Fitting a Nanobody to the Helical Surface of SdhE

A surface that mixes oily and charged side chains poses a double problem: a binder must cover the nonpolar atoms without stripping polar groups of water and leaving them unpaired. Here that surface belongs to the FAD assembly factor SdhE from a Gammaproteobacteria bacterium, and the binder is a 124-residue nanobody. Nothing was measured in a laboratory; every structure and every outcome comes from computation.

The target sequence is: MCPMTDVDKNKLRWRSRRGLLELDLLLVNFVDDGFDELSPNQQGHYRRLLEEEDPDLLSWFSRSTVAEDPDFQALVEHILLRVQP

The starting nanobody is: QVQLVESGGSLVQPGGSLRLSCAASGRNLNLYGIGWFRQAPGKEREFVAAIRWVDGTTNYADSAKGRFTLSRDNTKNTVYLQMNSLKPDDTAVYYCAAWLILLLVLSAENLAYWGQGTQVTVSS

Backbone model:
């Protein structure tokens, strides 16, 4: 895995803030603690995930719905499993 | 990952008071609601009270309102449940739980971290 530069990580942290307190906490903490552990391919999927609409992200991360894109759903589960039993 | 250790359960007389403690450890506590559930023999586990760690917002079950008070100590990462005017119906094992705030409602107990439980017995 290739570690991000500080500049790149700060940009990713900024993009991860959605203006929804609970989602912001989850995603920003993931950038800090878990993004570097992803493969480059998965890192690309995360960057694409951040382009999705806030209601969809909230619905997926709250487990109200499942993302149809399997790459997104795998990331959602990965991120959630880091903070759940 | 979050670890929770409860303490303070005891035998008390009706009308008495008791304070339960839940010491939390782990990363990113701000992601969690932390609170109390209880389970009496032969009954399902029921919600008592919870606090959102990030801002201290509290929520109480109807059975707890007016008698029980949640508080937290951020320097000790500890949540307290002050129980006053205890009744025999409050007899139960009390569990501390932590769950991801985004889940809005704790509807899947397997998605929460749980403590080992502490027994509260209200009897004359």

Residues are numbered sequentially along each chain, without an antibody numbering scheme. Substitutions are always in the nanobody, within its CDR loops. Each trial is compared with the parent sequence, the best design up to that point. The starting nanobody cannot be placed on SdhE with confidence.

Trial 1 makes the substitution Y113I in CDR3 and is predicted to bind more weakly. An aromatic ring and its hydroxyl give way to a smaller, branched side chain, but neither complex is reliable enough to show why that matters.

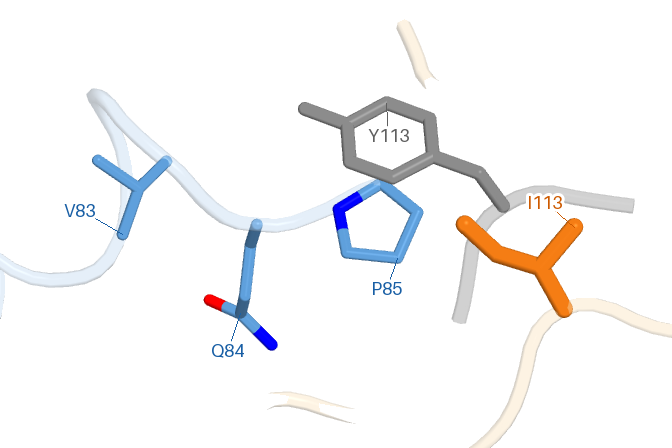
Y113I with target residues V83, Q84 and P85, the old side chain in gray, the new one in orange and the target in blue. In every panel, a dashed line is a polar contact in that particular model; the description keeps to bonds found in a majority of the models.

Trial 2 tests Y32K in CDR1, and predicted binding is again weaker. Replacing the ring with a flexible, positive side chain leaves the placement uncertain.

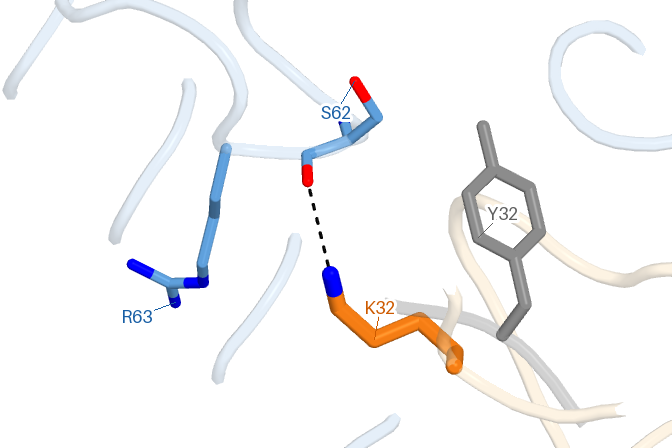
Y32K with target residues S62 and R63, the old binder laid onto the new pose.

In trial 3, L31S in CDR1 lowers the predicted affinity. Serine offers much less nonpolar surface than leucine, though no specific lost contact can be identified.

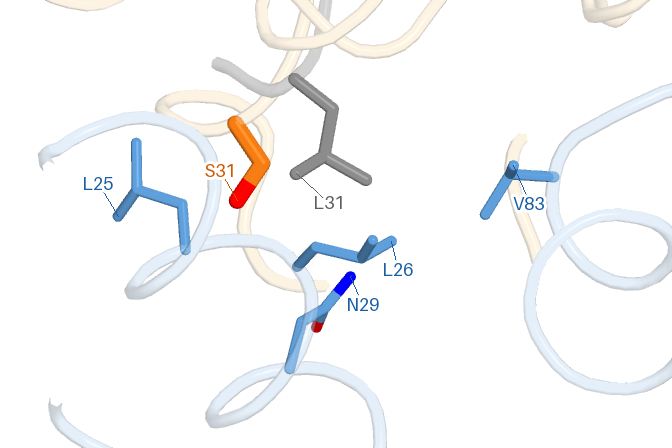
L31S with target residues L25, L26, N29 and V83.

Trial 4 combines L100N and L103W in CDR3, and the pair is predicted to bind more weakly. One position becomes polar and the other bulkier; their effects cannot be separated.

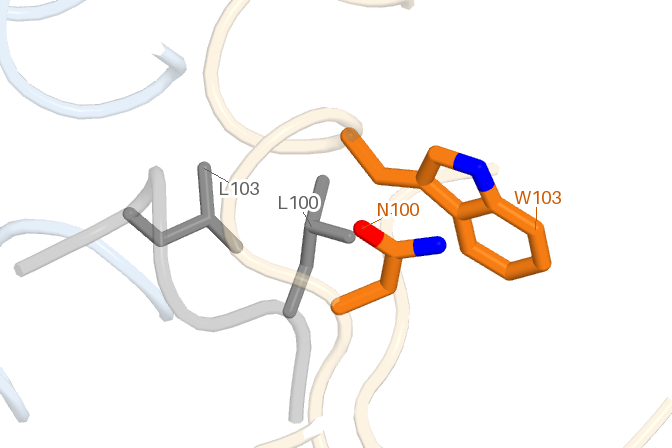
L100N and L103W, with the old binder laid onto the new pose and no target residue close enough to draw.

With A112S in CDR3, trial 5 is also expected to bind more weakly. The change adds only a hydroxyl, and the unsettled structure offers no explanation.

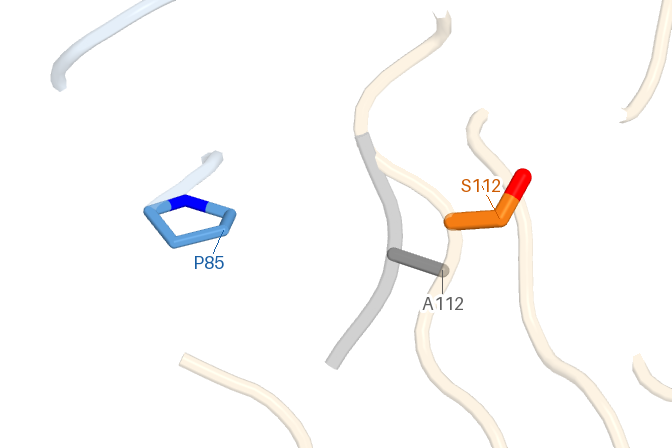
A112S with target residue P85.

Trial 6 introduces I101H in CDR3 and weakens predicted binding. A polar ring replaces a hydrocarbon side chain, and the nanobody still finds no definite position.

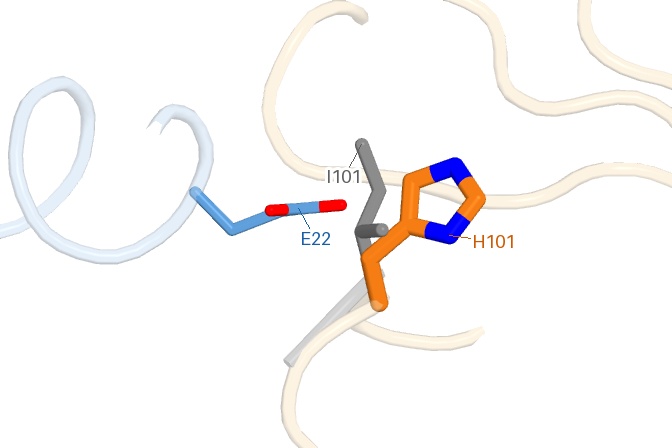
I101H with target residue E22.

Trial 7 pairs N28Y with Y32I in CDR1 and is predicted to bind more weakly. The loop gains a tyrosine at one place and loses one at another, with no trustworthy contacts to interpret.

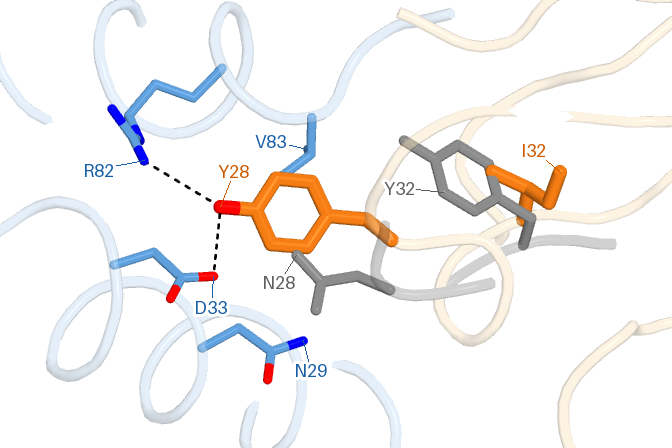
N28Y and Y32I with target residues N29, D33, R82 and V83.

In trial 8, L102T in CDR3 gives weaker predicted binding. Threonine is shorter and more polar than leucine, and docking remains uncertain. The starting sequence is still the parent.

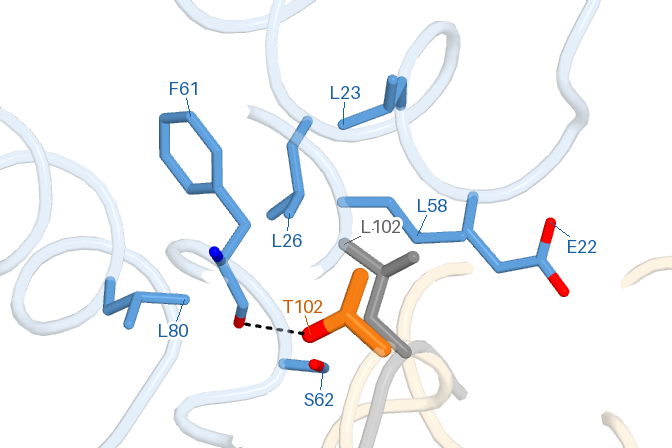
L102T with target residues including E22, L26, F61 and S62.

Trial 9 makes L111K in CDR3 and is predicted to bind much more tightly. The nanobody now takes up a definite position, with K111 just grazing the target's Q84 and P85. Such light contact does not explain so large a gain; the lysine may act indirectly, through the arrangement of the loop. L111K is carried forward into a new parent sequence.

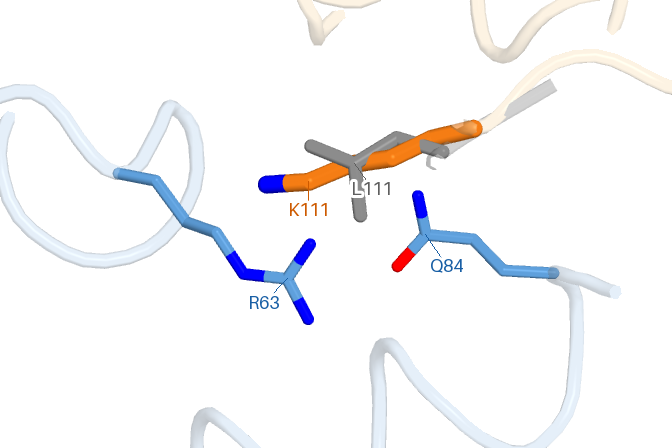
L111K with target residues R63 and Q84.

Trial 10 tries L103I in CDR3, which is predicted to bind more weakly. Both side chains rest against the target's S62 and R63, so the contacts do not account for the loss. Isoleucine branches closer to the backbone, which may suit this loop less well.

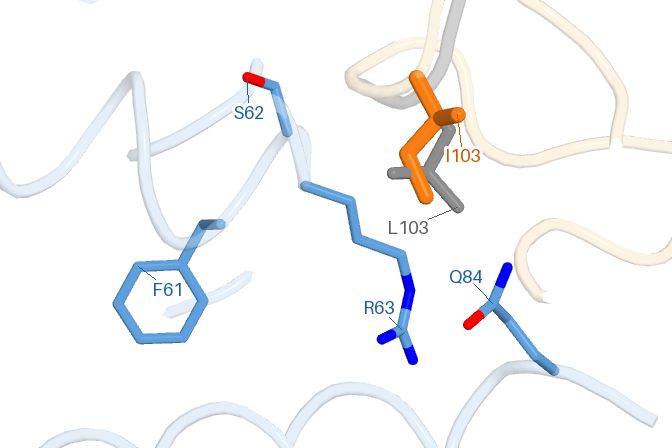
L103I with target residues F61, S62, R63 and Q84.

In trial 11, G33T in CDR1 makes predicted binding much weaker. G33 has no persistent contact with SdhE, yet with threonine the whole placement becomes unreliable. The added side chain may disturb the nanobody's own loops in this parent.

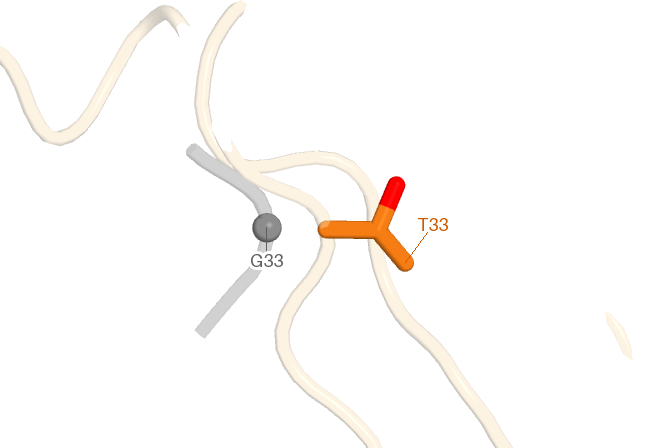
G33T, with no target residue close enough to draw.

Trial 12 combines G33T with S107P in CDR3 and is predicted to bind more tightly. Neither position touches the target consistently, before or after. Elsewhere, the nanobody's I101 gains packing against the target's L25, while its N28 loses packing on the target's N29 and a hydrogen bond to D33. Comparison with trial 11 shows that the proline more than offsets the cost of threonine, perhaps by restricting the CDR3 backbone. Whether threonine helps once proline is present is unknown, because S107P is not tested alone. Both substitutions enter the parent sequence.

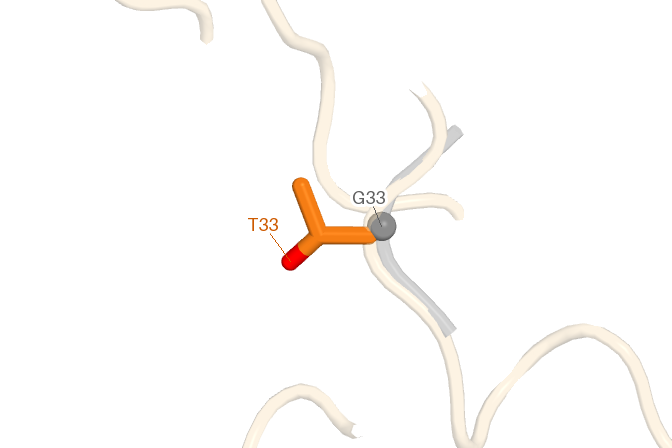
G33T in the variant that also carries S107P, with no target residue close enough to draw.

Trial 13 makes Y32R in CDR1 and L104K in CDR3, and predicted affinity falls sharply. In the parent, Y32 forms a hydrogen bond to the backbone of the target's V83, whereas L104 makes no lasting contact. The variant cannot be docked with confidence. Losing that bond is a plausible cause, but the lysine or the added positive charge could also contribute.

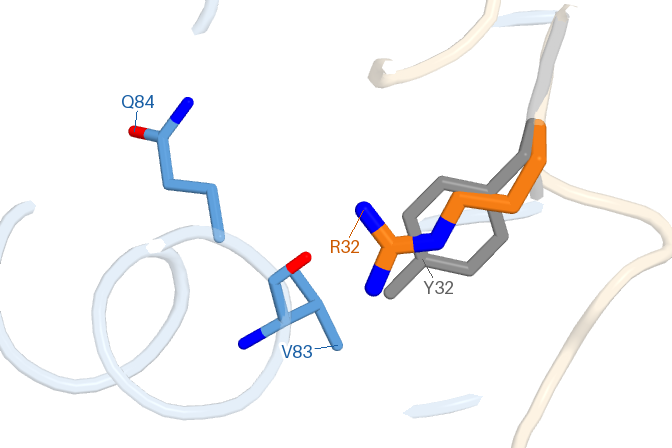
Y32R with target residues V83 and Q84, the variant laid onto the earlier design's pose.

Trial 14 joins L100V and N110K in CDR3 and is predicted to bind more weakly. Valine still lies against the target's V83 and Q84, and lysine brushes the target's P85 as asparagine did. The partners are unchanged, so a looser fit of the shorter valine is only one possibility.

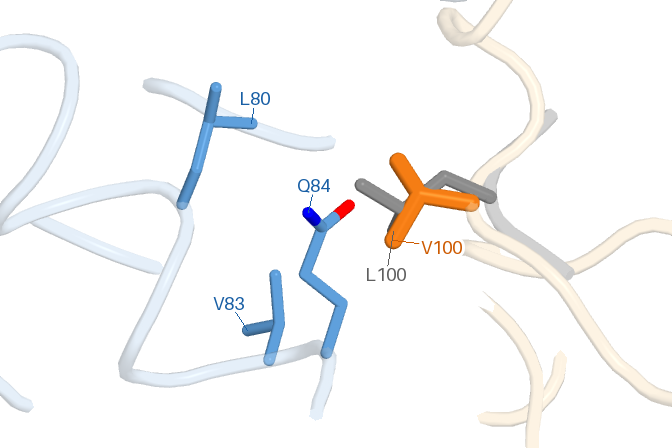
L100V with target residues L80, V83 and Q84.

With L31Y in CDR1 and Y113V in CDR3, trial 15 is expected to bind far more weakly. In the parent, L31 nestles among the target's L25, N29 and V83, and Y113 covers its Q84 and P85. The variant has no dependable placement. Tyrosine may crowd the first site, or valine may leave the second uncovered. The single substitutions in trials 1 and 3 also argue for the original residues, though in an earlier parent.

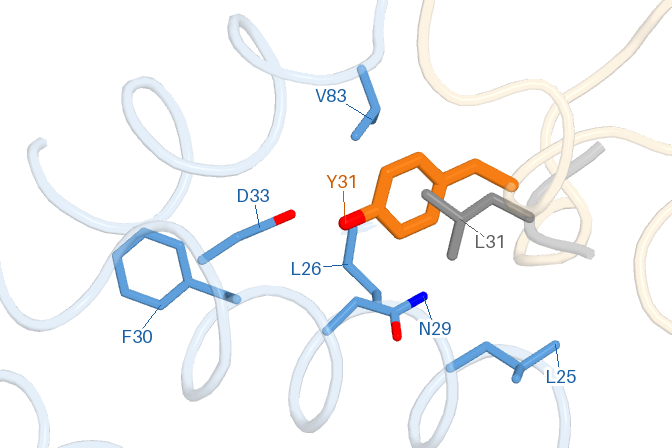
L31Y with target residues including L25, N29 and V83.

Trial 16 tests R27Q and N28Y in CDR1, and the result is much weaker predicted binding. The salt bridge from R27 to the target's D33 disappears, and glutamine finds no regular partner. Where N28 made a hydrogen bond to the target's N29, Y28 packs against N29 and D33 and bonds to D33. Meanwhile, the nanobody's L31 loses contact with N29, and its V54 and I101 leave the target's L25. New contacts at one position thus appear to be outweighed by losses across the interface, though neither substitution can be singled out.

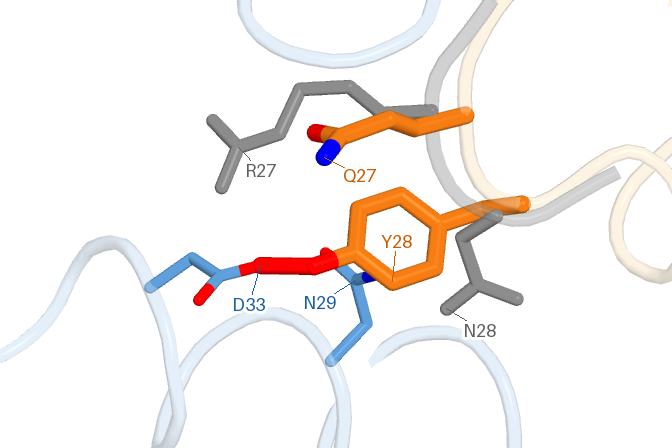
R27Q and N28Y with target residues N29 and D33.

In trial 17, L103P in CDR3 is predicted to bind much more weakly. L103 only skims the target's S62, yet proline leaves the complex without a clear arrangement. Like isoleucine in trial 10, proline narrows the backbone's options, suggesting that loop shape matters here.

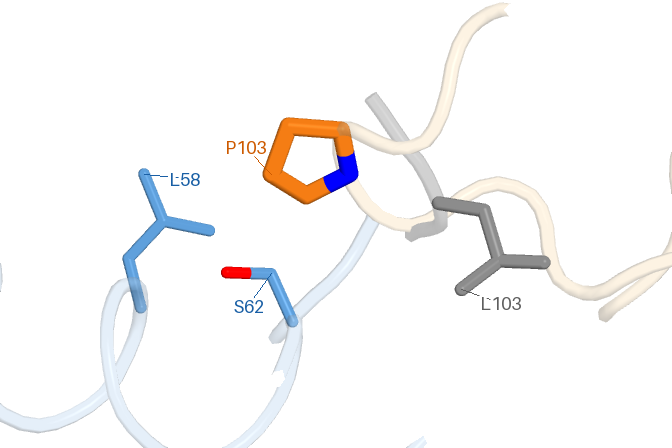
L103P with target residues L58 and S62.

Trial 18 reverses an earlier substitution with K111L, and predicted binding is about the same. K111 lies near the target's R63, which is also positive. Leucine removes that pairing and packs against R63, and the nanobody's L102 gains contact with the target's L26, all without net benefit. The lysine that mattered in trial 9 therefore seems dispensable once T33 and P107 are present. The parent sequence keeps K111.

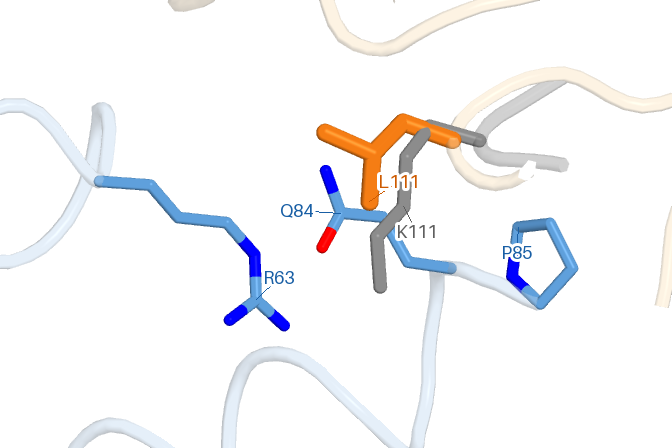
K111L with target residues R63, Q84 and P85.

Trial 19 makes L104P in CDR3 and is predicted to bind more tightly. Neither leucine nor proline holds a contact with SdhE, but the nanobody's L102 gains packing against the target's L26. That contact also appeared in trial 18 without benefit, so it is unlikely to be the whole explanation. Proline may steady the loop in a useful shape, and it is retained.

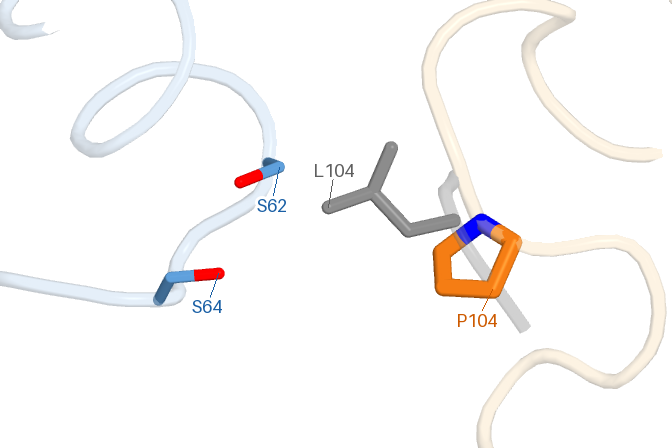
L104P with target residues S62 and S64.

The best design overall carries G33T, L104P, S107P and L111K. It is predicted to bind much more tightly than the starting nanobody, although its modelled interface is only moderately confident.

Its sequence is: QVQLVESGGSLVQPGGSLRLSCAASGRNLNLYTIGWFRQAPGKEREFVAAIRWVDGTTNYADSAKGRFTLSRDNTKNTVYLQMNSLKPDDTAVYYCAAWLILLPVLPAENKAYWGQGTQVTVSS

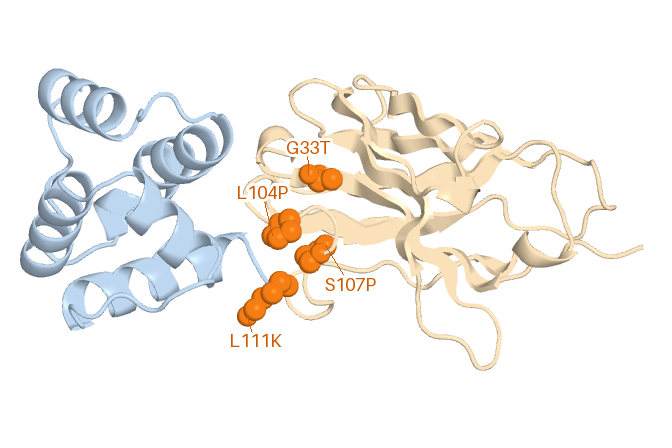
The final complex, with the target in pale blue, the binder in pale orange and the side chains that differ from the start as orange spheres.

The predictions favor aliphatic side chains over the target's helices. The nanobody's L31, V54 and I101 gather on the target's L25, its L102 reaches E22, L26, F61 and S62, and its L103 lies on S62. At the target's C-terminus, L100 packs against V83 and Q84, while Y113 covers V83 through P85. Tyrosines suit this end, plausibly because they can both pack and bond to exposed backbone, as Y32 does at V83 and Y113 at Q84. Polar partners complete the interface: the nanobody's R52 forms a salt bridge with the target's E22, and its N28 a hydrogen bond with N29. R52 and V54 were never varied, so their value rests on the model's contacts alone.

The predictions also favor proline at nanobody positions 104 and 107, which make no steady contact, while position 111 accepts lysine or leucine once T33 and P107 are in place. They argue against proline or isoleucine at 103, threonine at 33 without P107, smaller or more polar replacements for L31, I101 and L102, and giving up Y32, Y113 or the R27 and N28 pair.